The target was an HTH araC/xylS-type domain-containing protein from Lactobacillaceae.

Target sequence: MASIKTVNSNYQLKESDFIGLRRNDLSSSPNCSSEFHIRFIVSHDFAELTLVGKYVALSPDDIVMVSSAQPINIINRGAPVKLSVFSERLHAPTPLNLVVVGDNPMVHDLMNAGERTLRFIVYRQLRNQITQRYFDLLTELERQDLQDVFIDYQREMTVGLLMTELLRHHEERISITDSYFPGKNIRHVNADTQSGMIFTYLVAHNADATLKETACYFGYDKNYFSRLCRRLFNKSFSEQLTFIRIELAKRMLAFSNKRIEQIAAELGYKNNSSFFTAFKREVAITPNDYREQHGYRLAHQHINDN

Starting minibinder sequence: MEDPRKIHKKYKNMPQEEKVRFLADGAHFKEAAEESKDKELKKEFLKKAIIEYAKGMPEEFFDLIEELEKELEELN

The two are predicted to dock like this:
Amino acid sequence: MASIKTVNSNYQLKESDFIGLRRNDLSSSPNCSSEFHIRFIVSHDFAELTLVGKYVALSPDDIVMVSSAQPINIINRGAPVKLSVFSERLHAPTPLNLVVVGDNPMVHDLMNAGERTLRFIVYRQLRNQITQRYFDLLTELERQDLQDVFIDYQREMTVGLLMTELLRHHEERISITDSYFPGKNIRHVNADTQSGMIFTYLVAHNADATLKETACYFGYDKNYFSRLCRRLFNKSFSEQLTFIRIELAKRMLAFSNKRIEQIAAELGYKNNSSFFTAFKREVAITPNDYREQHGYRLAHQHINDN
Amino acid sequence: MEDPRKIHKKYKNMPQEEKVRFLADGAHFKEAAEESKDKELKKEFLKKAIIEYAKGMPEEFFDLIEELEKELEELN
Repeated sequence: MASIKTVNSNYQLKESDFIGLRRNDLSSSPNCSSEFHIRFIVSHDFAELTLVGKYVALSPDDIVMVSSAQPINIINRGAPVKLSVFSERLHAPTPLNLVVVGDNPMVHDLMNAGERTLRFIVYRQLRNQITQRYFDLLTELERQDLQDVFIDYQREMTVGLLMTELLRHHEERISITDSYFPGKNIRHVNADTQSGMIFTYLVAHNADATLKETACYFGYDKNYFSRLCRRLFNKSFSEQLTFIRIELAKRMLAFSNKRIEQIAAELGYKNNSSFFTAFKREVAITPNDYREQHGYRLAHQHINDN
Repeated sequence: MEDPRKIHKKYKNMPQEEKVRFLADGAHFKEAAEESKDKELKKEFLKKAIIEYAKGMPEEFFDLIEELEKELEELN
């Protein structure tokens, strides 16, 4: 790789290392704030580094991804190590990146819109050659005329493809350091735990939960979170929320004297018709029939089982 | 009262729908405790809420269970 470096002790990644045409060079848009800077550090050896003030142990072919225009110091704590470094300037998210990748949770993990906290992600043991092929292509594109608009476009597309492959592994093969998220961080737990965390939130916020607010609480883009919910639940976010609301309704019907209209309102239904339709679809009988059939028995079991 | 973490381990492999039902039971008992005027009944509802939440809630949310345990202790 053209960027291979042997790091004996200290090495600085500089602002001048970034390649790629600036948005202003191609456009006079005053909103070119969509430009961002990303680095990929590929270790070719076992490495013990301090990166961004944090100890990082790497195995061969591990990939460090960090988003910052600022200089980055790499402190080697062990034997000399060979690293490949790719410092890329992008106009992200570009329209094409959005088509290929969509809203990208790993970019959200790196950027943290409300904080100037330097973060990095380590991808470990991907066990395939797809990323290597993309890095090889980036190396070849770097040998071309970097002022050539067609070469610059191909470079941005190649970085986008590389990020798509990393996204495929983002939930299972990563470690994140120095990250801060509102609410609970669920990115590093298994699927069953992710499901349980989402269920806990939805039960607590049953009346007012939305896809957008739930995604924000867990630190996800809305569109990505929608797909995650389908994968985790085998049903949509809305269908799962309805199921949770109806389970809560059953208990309210069985164990309280609340009017059915009050129950519907407390569960976030805008009108009684919507509630009756949802309840009958999930339970196969009306709310009033359910109360008549289950209220006495369930109430006695829960209280008397003390 | 049994340790919520021991309860959680026993129910860790339950289907998703059953975990939702445990959480719904926990929410029901929590509301029942909040509405109770009788101190002893309130304590019993809090105990049941903690047990049901422990069945369905991942450990990452056990801070919610700890809040309920603190509330229960303050009634003594």

All structures and binding effects described here were predicted by computation, and none was measured.

The first trial made two changes in a binder loop, E60R and F61Y. Glu60 had lain against the target's Met197 and formed a backbone hydrogen bond to Lys184, while Phe61 had touched the target's Lys184, Met197, Thr200 and Tyr217. With both changes made, predicted binding was much poorer. The variant had no reliable bound position, so its contacts could not be read. Arginine may have been repelled by Lys184, or the tyrosine hydroxyl may have fitted badly. Neither change was kept.

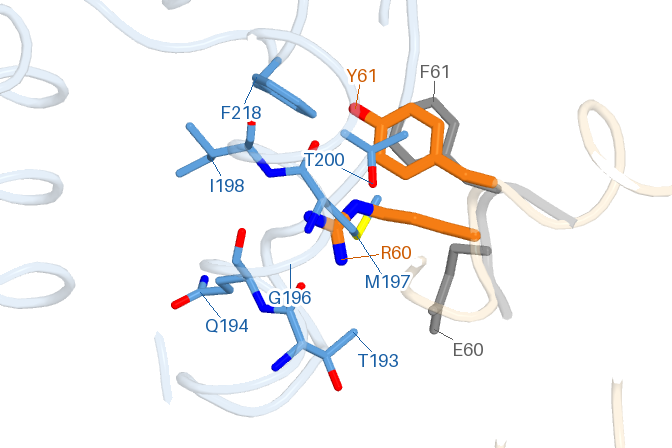
E60R and F61Y, with old side chains in gray, new ones in orange, and target residues including Thr193, Met197 and Thr200 in blue. In every panel, a dashed line is a polar contact in that particular model; the discussion ignores those that don't recur across predictions.

The second trial combined V20F and R21Q in the binder's second helix. Val20 had nestled among the target's Phe199, Phe243 and Ile244, and Arg21 had formed a salt bridge with the target's Glu247. In the model, the pair rendered the binder far less sticky toward the target, and no dependable complex emerged. A phenyl ring may have been too large for the valine's space, although the loss of the salt bridge could also have been responsible.

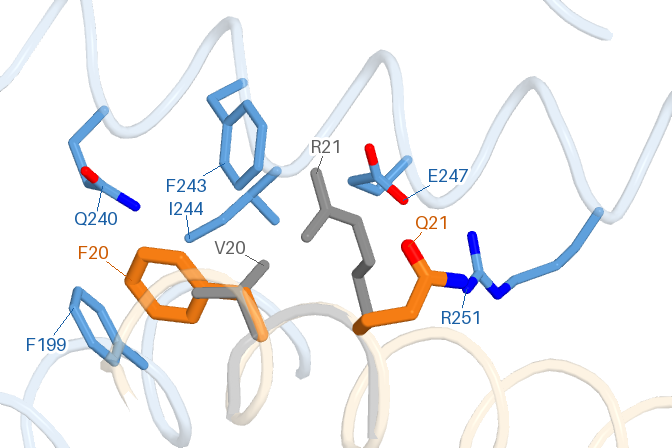
V20F and R21Q beside the target's Phe199, Phe243, Ile244 and Glu247.

The third trial made the single change V20E, at the same valine beside the target's Phe199, Phe243 and Ile244. Taken on its own, V20E was predicted to disfavor binding strongly. The binder could not be placed with any certainty. Burying a carboxylate among hydrophobic side chains strips it of water without supplying a partner, which probably explained the loss.

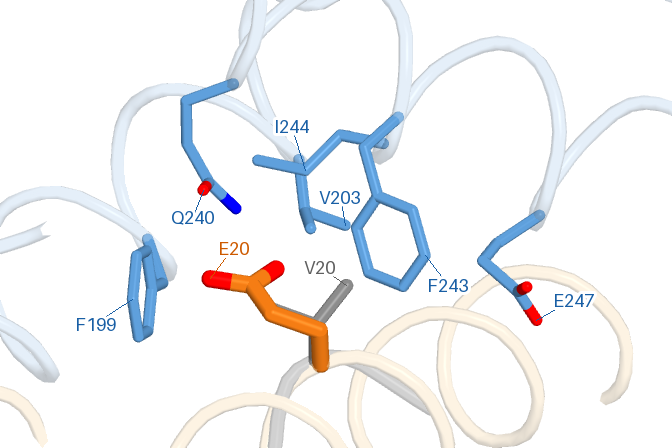
V20E among the target's Phe199, Val203, Phe243 and Ile244.

The fourth trial paired V20Y with D25R. Val20 had occupied that hydrophobic patch, and the binder's Asp25 had made a salt bridge with the target's Arg251. The double mutant was expected to bind far less avidly than the parent sequence, still the starting design, and it had no convincing bound arrangement. Tyrosine may have crowded the patch, while the new arginine would have faced another positive charge. Either could have been enough.

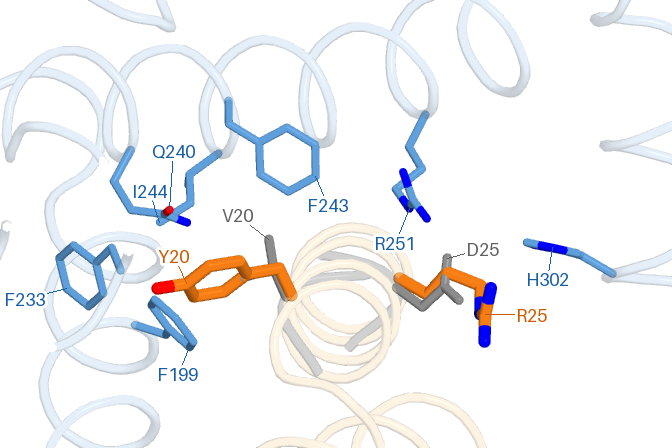
V20Y and D25R with the target's Phe199, Phe243, Ile244 and Arg251.

The fifth trial introduced E60Q, at the loop glutamate that had touched the target's Met197 and hydrogen-bonded through its backbone to Lys184. With this change made, predicted binding to the target was better. Gln60 kept both interactions, so the contacts did not explain the gain. A neutral amide may have been easier to hold against methionine than a charged group. E60Q was carried into the parent sequence.

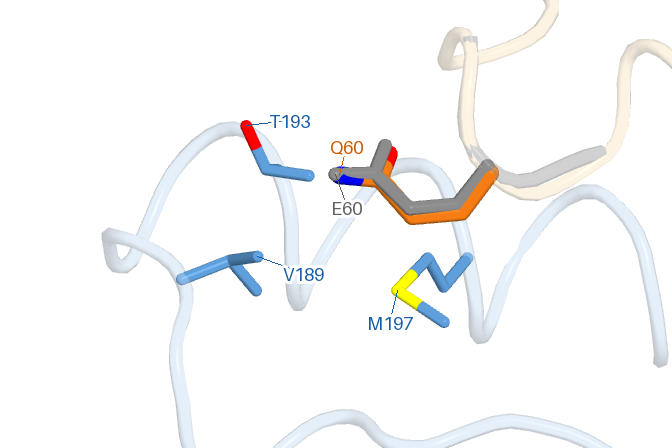
E60Q near the target's Val189, Thr193 and Met197.

The sixth trial applied V20E to this new parent sequence, in which Val20 still met the target's Phe199, Phe243 and Ile244. As modelled, the change left the binder much less sticky, with no trustworthy placement on the target. The loop glutamine apparently could not offset a charge in the hydrophobic patch.

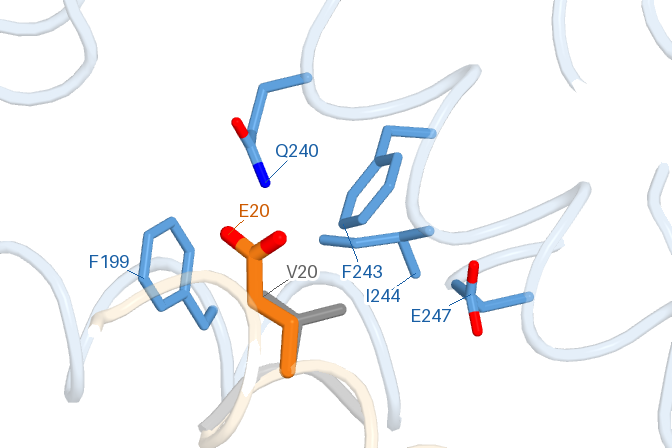
V20E beside the target's Phe199, Gln240, Phe243 and Ile244.

The seventh trial tested E18L, at a position in the binder's second helix that had made no lasting contact with the target. By itself, E18L appeared in the prediction to disfavor binding heavily. No well-defined complex resulted, and the contacts offered no explanation. Replacing a charge with a greasy side chain might have altered the binder's own folding or the face it presented. Glu18 was retained.

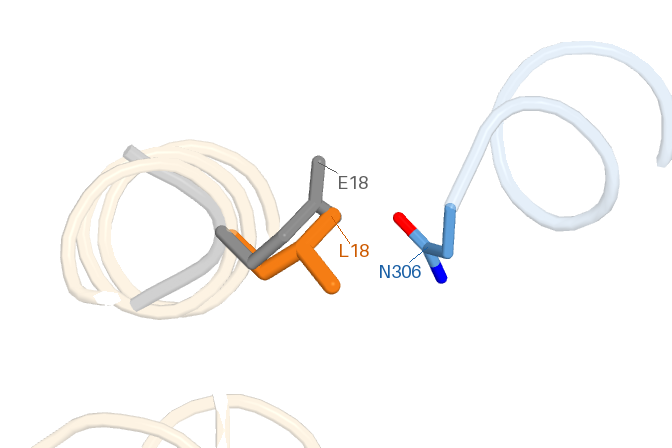
E18L with the target's Asn306.

The eighth trial brought together H28F and F61N. The binder's His28 had rested against the target's Arg251 and Phe255, and its Phe61 against Lys184, Met197 and Thr200. This mutant was expected to bind more avidly than the parent sequence. Phe28 kept the histidine's partners, and its less polar ring plausibly suited Phe255 and the aliphatic stem of Arg251. Asn61 touched only Thr200 but hydrogen-bonded to it, and the neighboring Gln60 gained a contact with the target's Thr193. The credit could not be divided between the changes, and both joined the parent sequence.

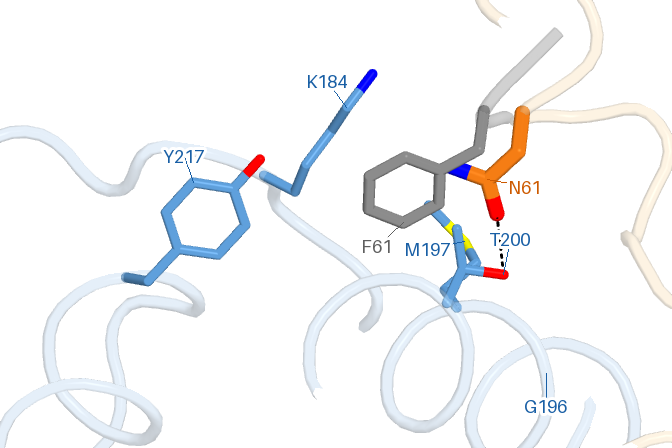
F61N among the target's Lys184, Met197, Thr200 and Tyr217.

The ninth trial combined V20E with K37T. Val20 now lay against the target's Phe199 and Phe243, while Lys37, in a binder loop, had no regular partner on the target. Once both changes were made, computed binding was far poorer, and the binder's position was uncertain. The earlier single changes made Glu20 the likely cause, leaving the effect of Thr37 unknown.

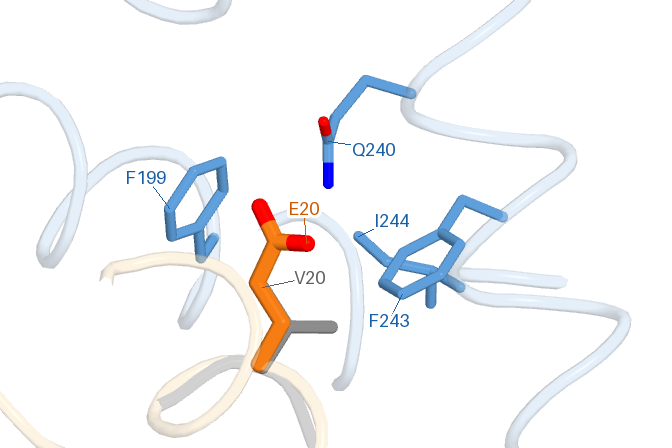
V20E facing the target's Phe199, Phe243 and Ile244.

The tenth trial made three changes, L23I, F28H and E44K. Leu23 had touched the target's Phe199 and Val203, Phe28 had touched its Arg251 and Phe255, and Glu44, in the binder's third helix, had made no consistent contact. In the prediction, the trio rendered the binder far less sticky and gave no credible complex. Branching closer to the backbone at position 23 may have spoiled the fit, and histidine may have packed less well at 28, but the charge reversal at 44 could not be excluded.

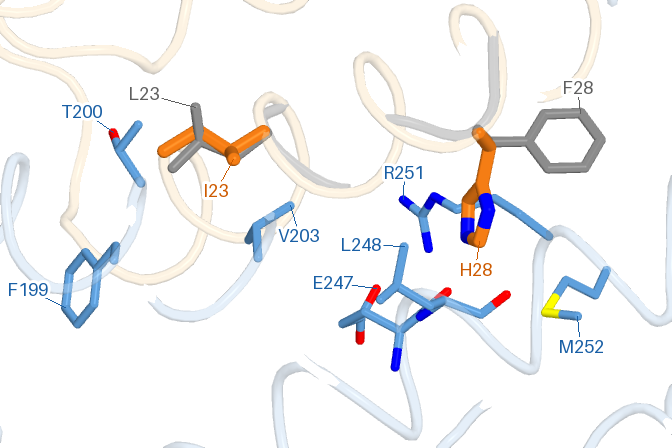
L23I and F28H with the target's Phe199, Val203, Arg251 and Met252.

The eleventh trial tested V20E without K37T, again replacing the valine that met the target's Phe199 and Phe243. On its own, the change was computed to disfavor binding sharply, with no reliable bound structure. Glutamate at this position was therefore sufficient to account for the ninth trial, presumably through the cost of burying its charge.

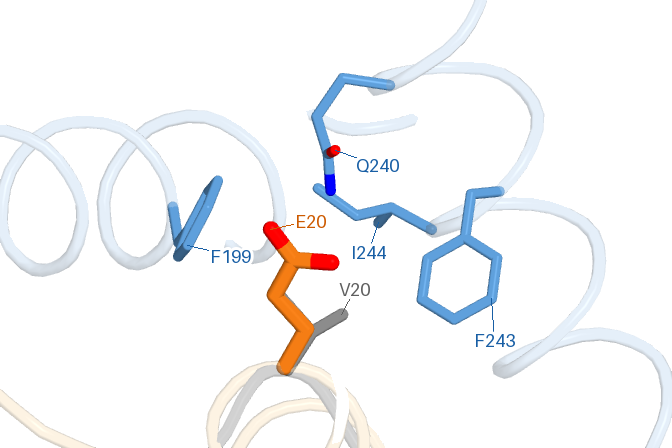
V20E next to the target's Phe199, Gln240 and Phe243.

The twelfth trial joined V20E to A24I. Val20 had the same two aromatic partners, and the binder's Ala24, one helical turn along, had sat against the target's Glu247, Leu248 and Arg251. The mutant was predicted to bind much less avidly than the parent sequence and could not be positioned dependably. Because V20E alone had done the same, the result said little about isoleucine at 24.

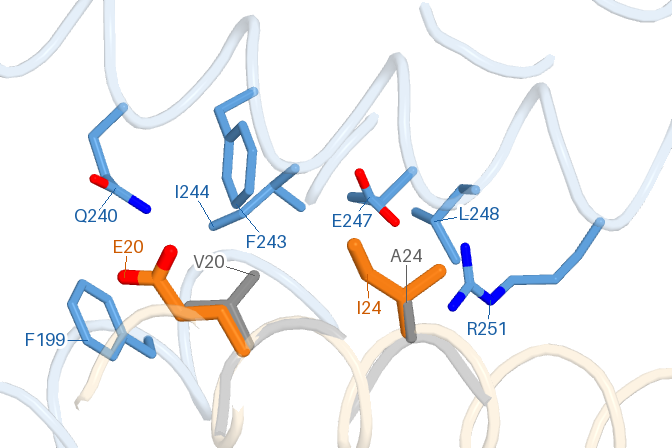
V20E and A24I alongside the target's Phe199, Phe243, Glu247 and Leu248.

The thirteenth trial introduced R21Y, A24I and F45Y. Arg21 had been salt-bridged to the target's Glu247, Ala24 had touched its Glu247, Leu248 and Arg251, and Phe45, in the binder's third helix, had lacked any persistent target contact. With these changes made, binding was predicted to be better. Tyr21 gave up the salt bridge but lay against both Glu247 and Phe243 of the target. Ile24 kept the alanine's partners and also reached the target's Ile244, while Tyr45 stayed out of the interface.

Nearby, the binder's Gln16 lost its hydrogen bonds to the target's Ser195 and Leu232 backbone. It instead rested against Asp192 and Ser195, hydrogen-bonding through its own backbone to Asp192. The binder's Glu17 lost touch with Phe243. Fuller nonpolar packing along the target helix was a plausible reason for the gain, though no single change was isolated. All three entered the parent sequence.

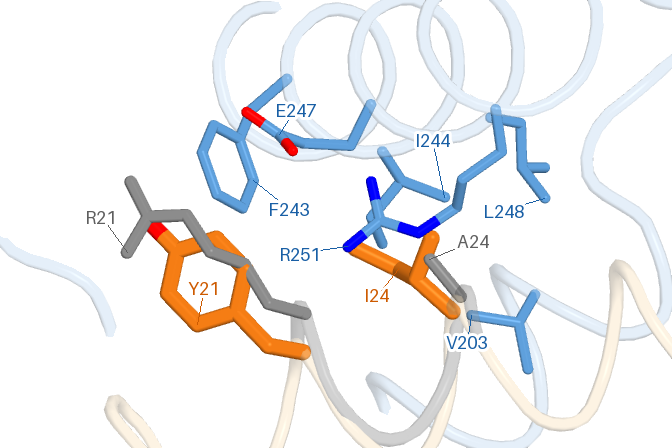
R21Y and A24I against the target's Phe243, Ile244, Glu247 and Leu248.

The fourteenth trial paired Y21N with D25Y. Tyr21 had leaned on the target's Phe243 and Glu247, and Asp25 had held the salt bridge to its Arg251. In the model, these changes made the binder far less sticky. Asn21 left the tyrosine's partners and hydrogen-bonded to Arg251, while Tyr25 lay against that arginine with no charge to offer it. The binder's Gln16 also stopped packing against the target's Asp192 and Ser195, and its hydrogen bond switched to the Asp192 backbone. The new contacts probably did not repay the lost aromatic packing and ion pair. Neither change was kept.

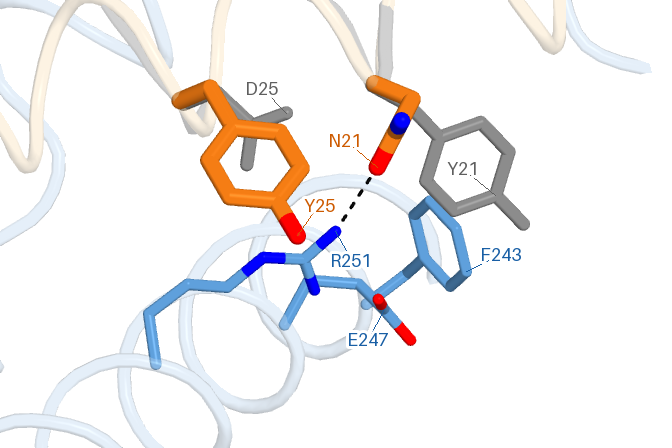
Y21N and D25Y beside the target's Phe243, Glu247 and Arg251.

The fifteenth trial made the changes I24V and Y45F. Ile24 had touched the target's Ile244, Glu247, Leu248 and Arg251, whereas Tyr45 had no stable target contact. Taken together, the changes appeared binding-neutral in the prediction. Val24 no longer reached Ile244 but kept the other partners, and the binder's Val20 picked up Ile244, perhaps compensating. Neither the extra carbon at 24 nor the hydroxyl at 45 seemed essential. The parent sequence stayed as it was.

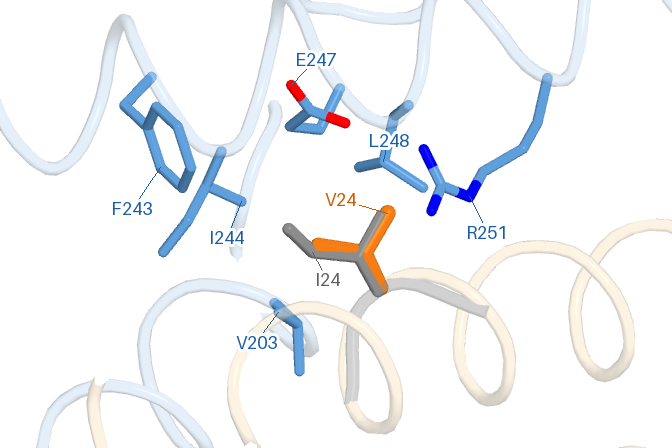
I24V among the target's Ile244, Glu247, Leu248 and Arg251.

The best design overall came from the thirteenth trial and carried R21Y, A24I, H28F, F45Y, E60Q and F61N. Its interface was modelled with confidence, and it was predicted to bind far better than the starting design.

Final sequence: MEDPRKIHKKYKNMPQEEKVYFLIDGAFFKEAAEESKDKELKKEYLKKAIIEYAKGMPEQNFDLIEELEKELEELN

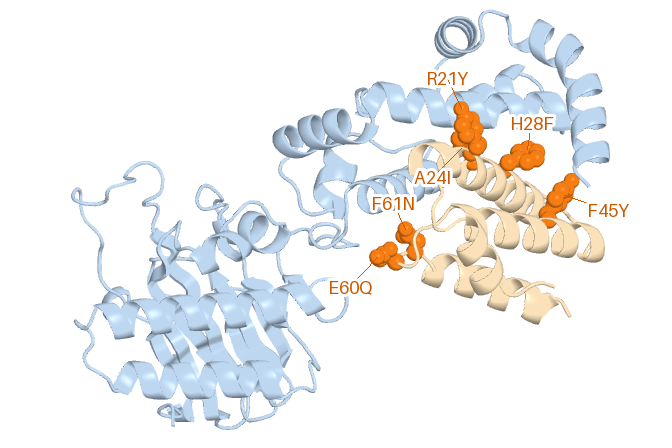
The whole final complex, with the target in pale blue, the binder in pale orange and the side chains that differ from the start as orange spheres.

The predictions favored a binder whose second helix laid a largely hydrophobic face along the target. At binder position 20 they favored the small, nonpolar valine against the target's Phe199. Glutamate there was strongly disfavored in every background, and aromatic rings also fared badly, though they were tested only alongside other changes. The preferred face also had leucine at 23 against the target's Phe199 and Val203, tyrosine at 21 across Phe243 and Glu247, isoleucine or valine at 24 against Leu248 and its neighbors, and phenylalanine at 28 against Arg251, Met252 and Phe255. Support for these came from combined changes.

Around that face, the predictions favored neutral amides in the binder's loop, with Gln60 beside the target's Met197 and Asn61 beside its Thr200. The binder's Gln16, Met57 and Pro58 added packing, and its Glu35 and Asp63 formed salt bridges with the target's Lys258 and Lys184, respectively, but none of these was varied. An acid at binder position 25 seemed worth keeping for the target's Arg251, since both variants that replaced it, each with a second change, lost much predicted binding. Besides charge or bulk at 20, the predictions argued against leucine in place of the binder's Glu18, even though that glutamate had no lasting contact with the target.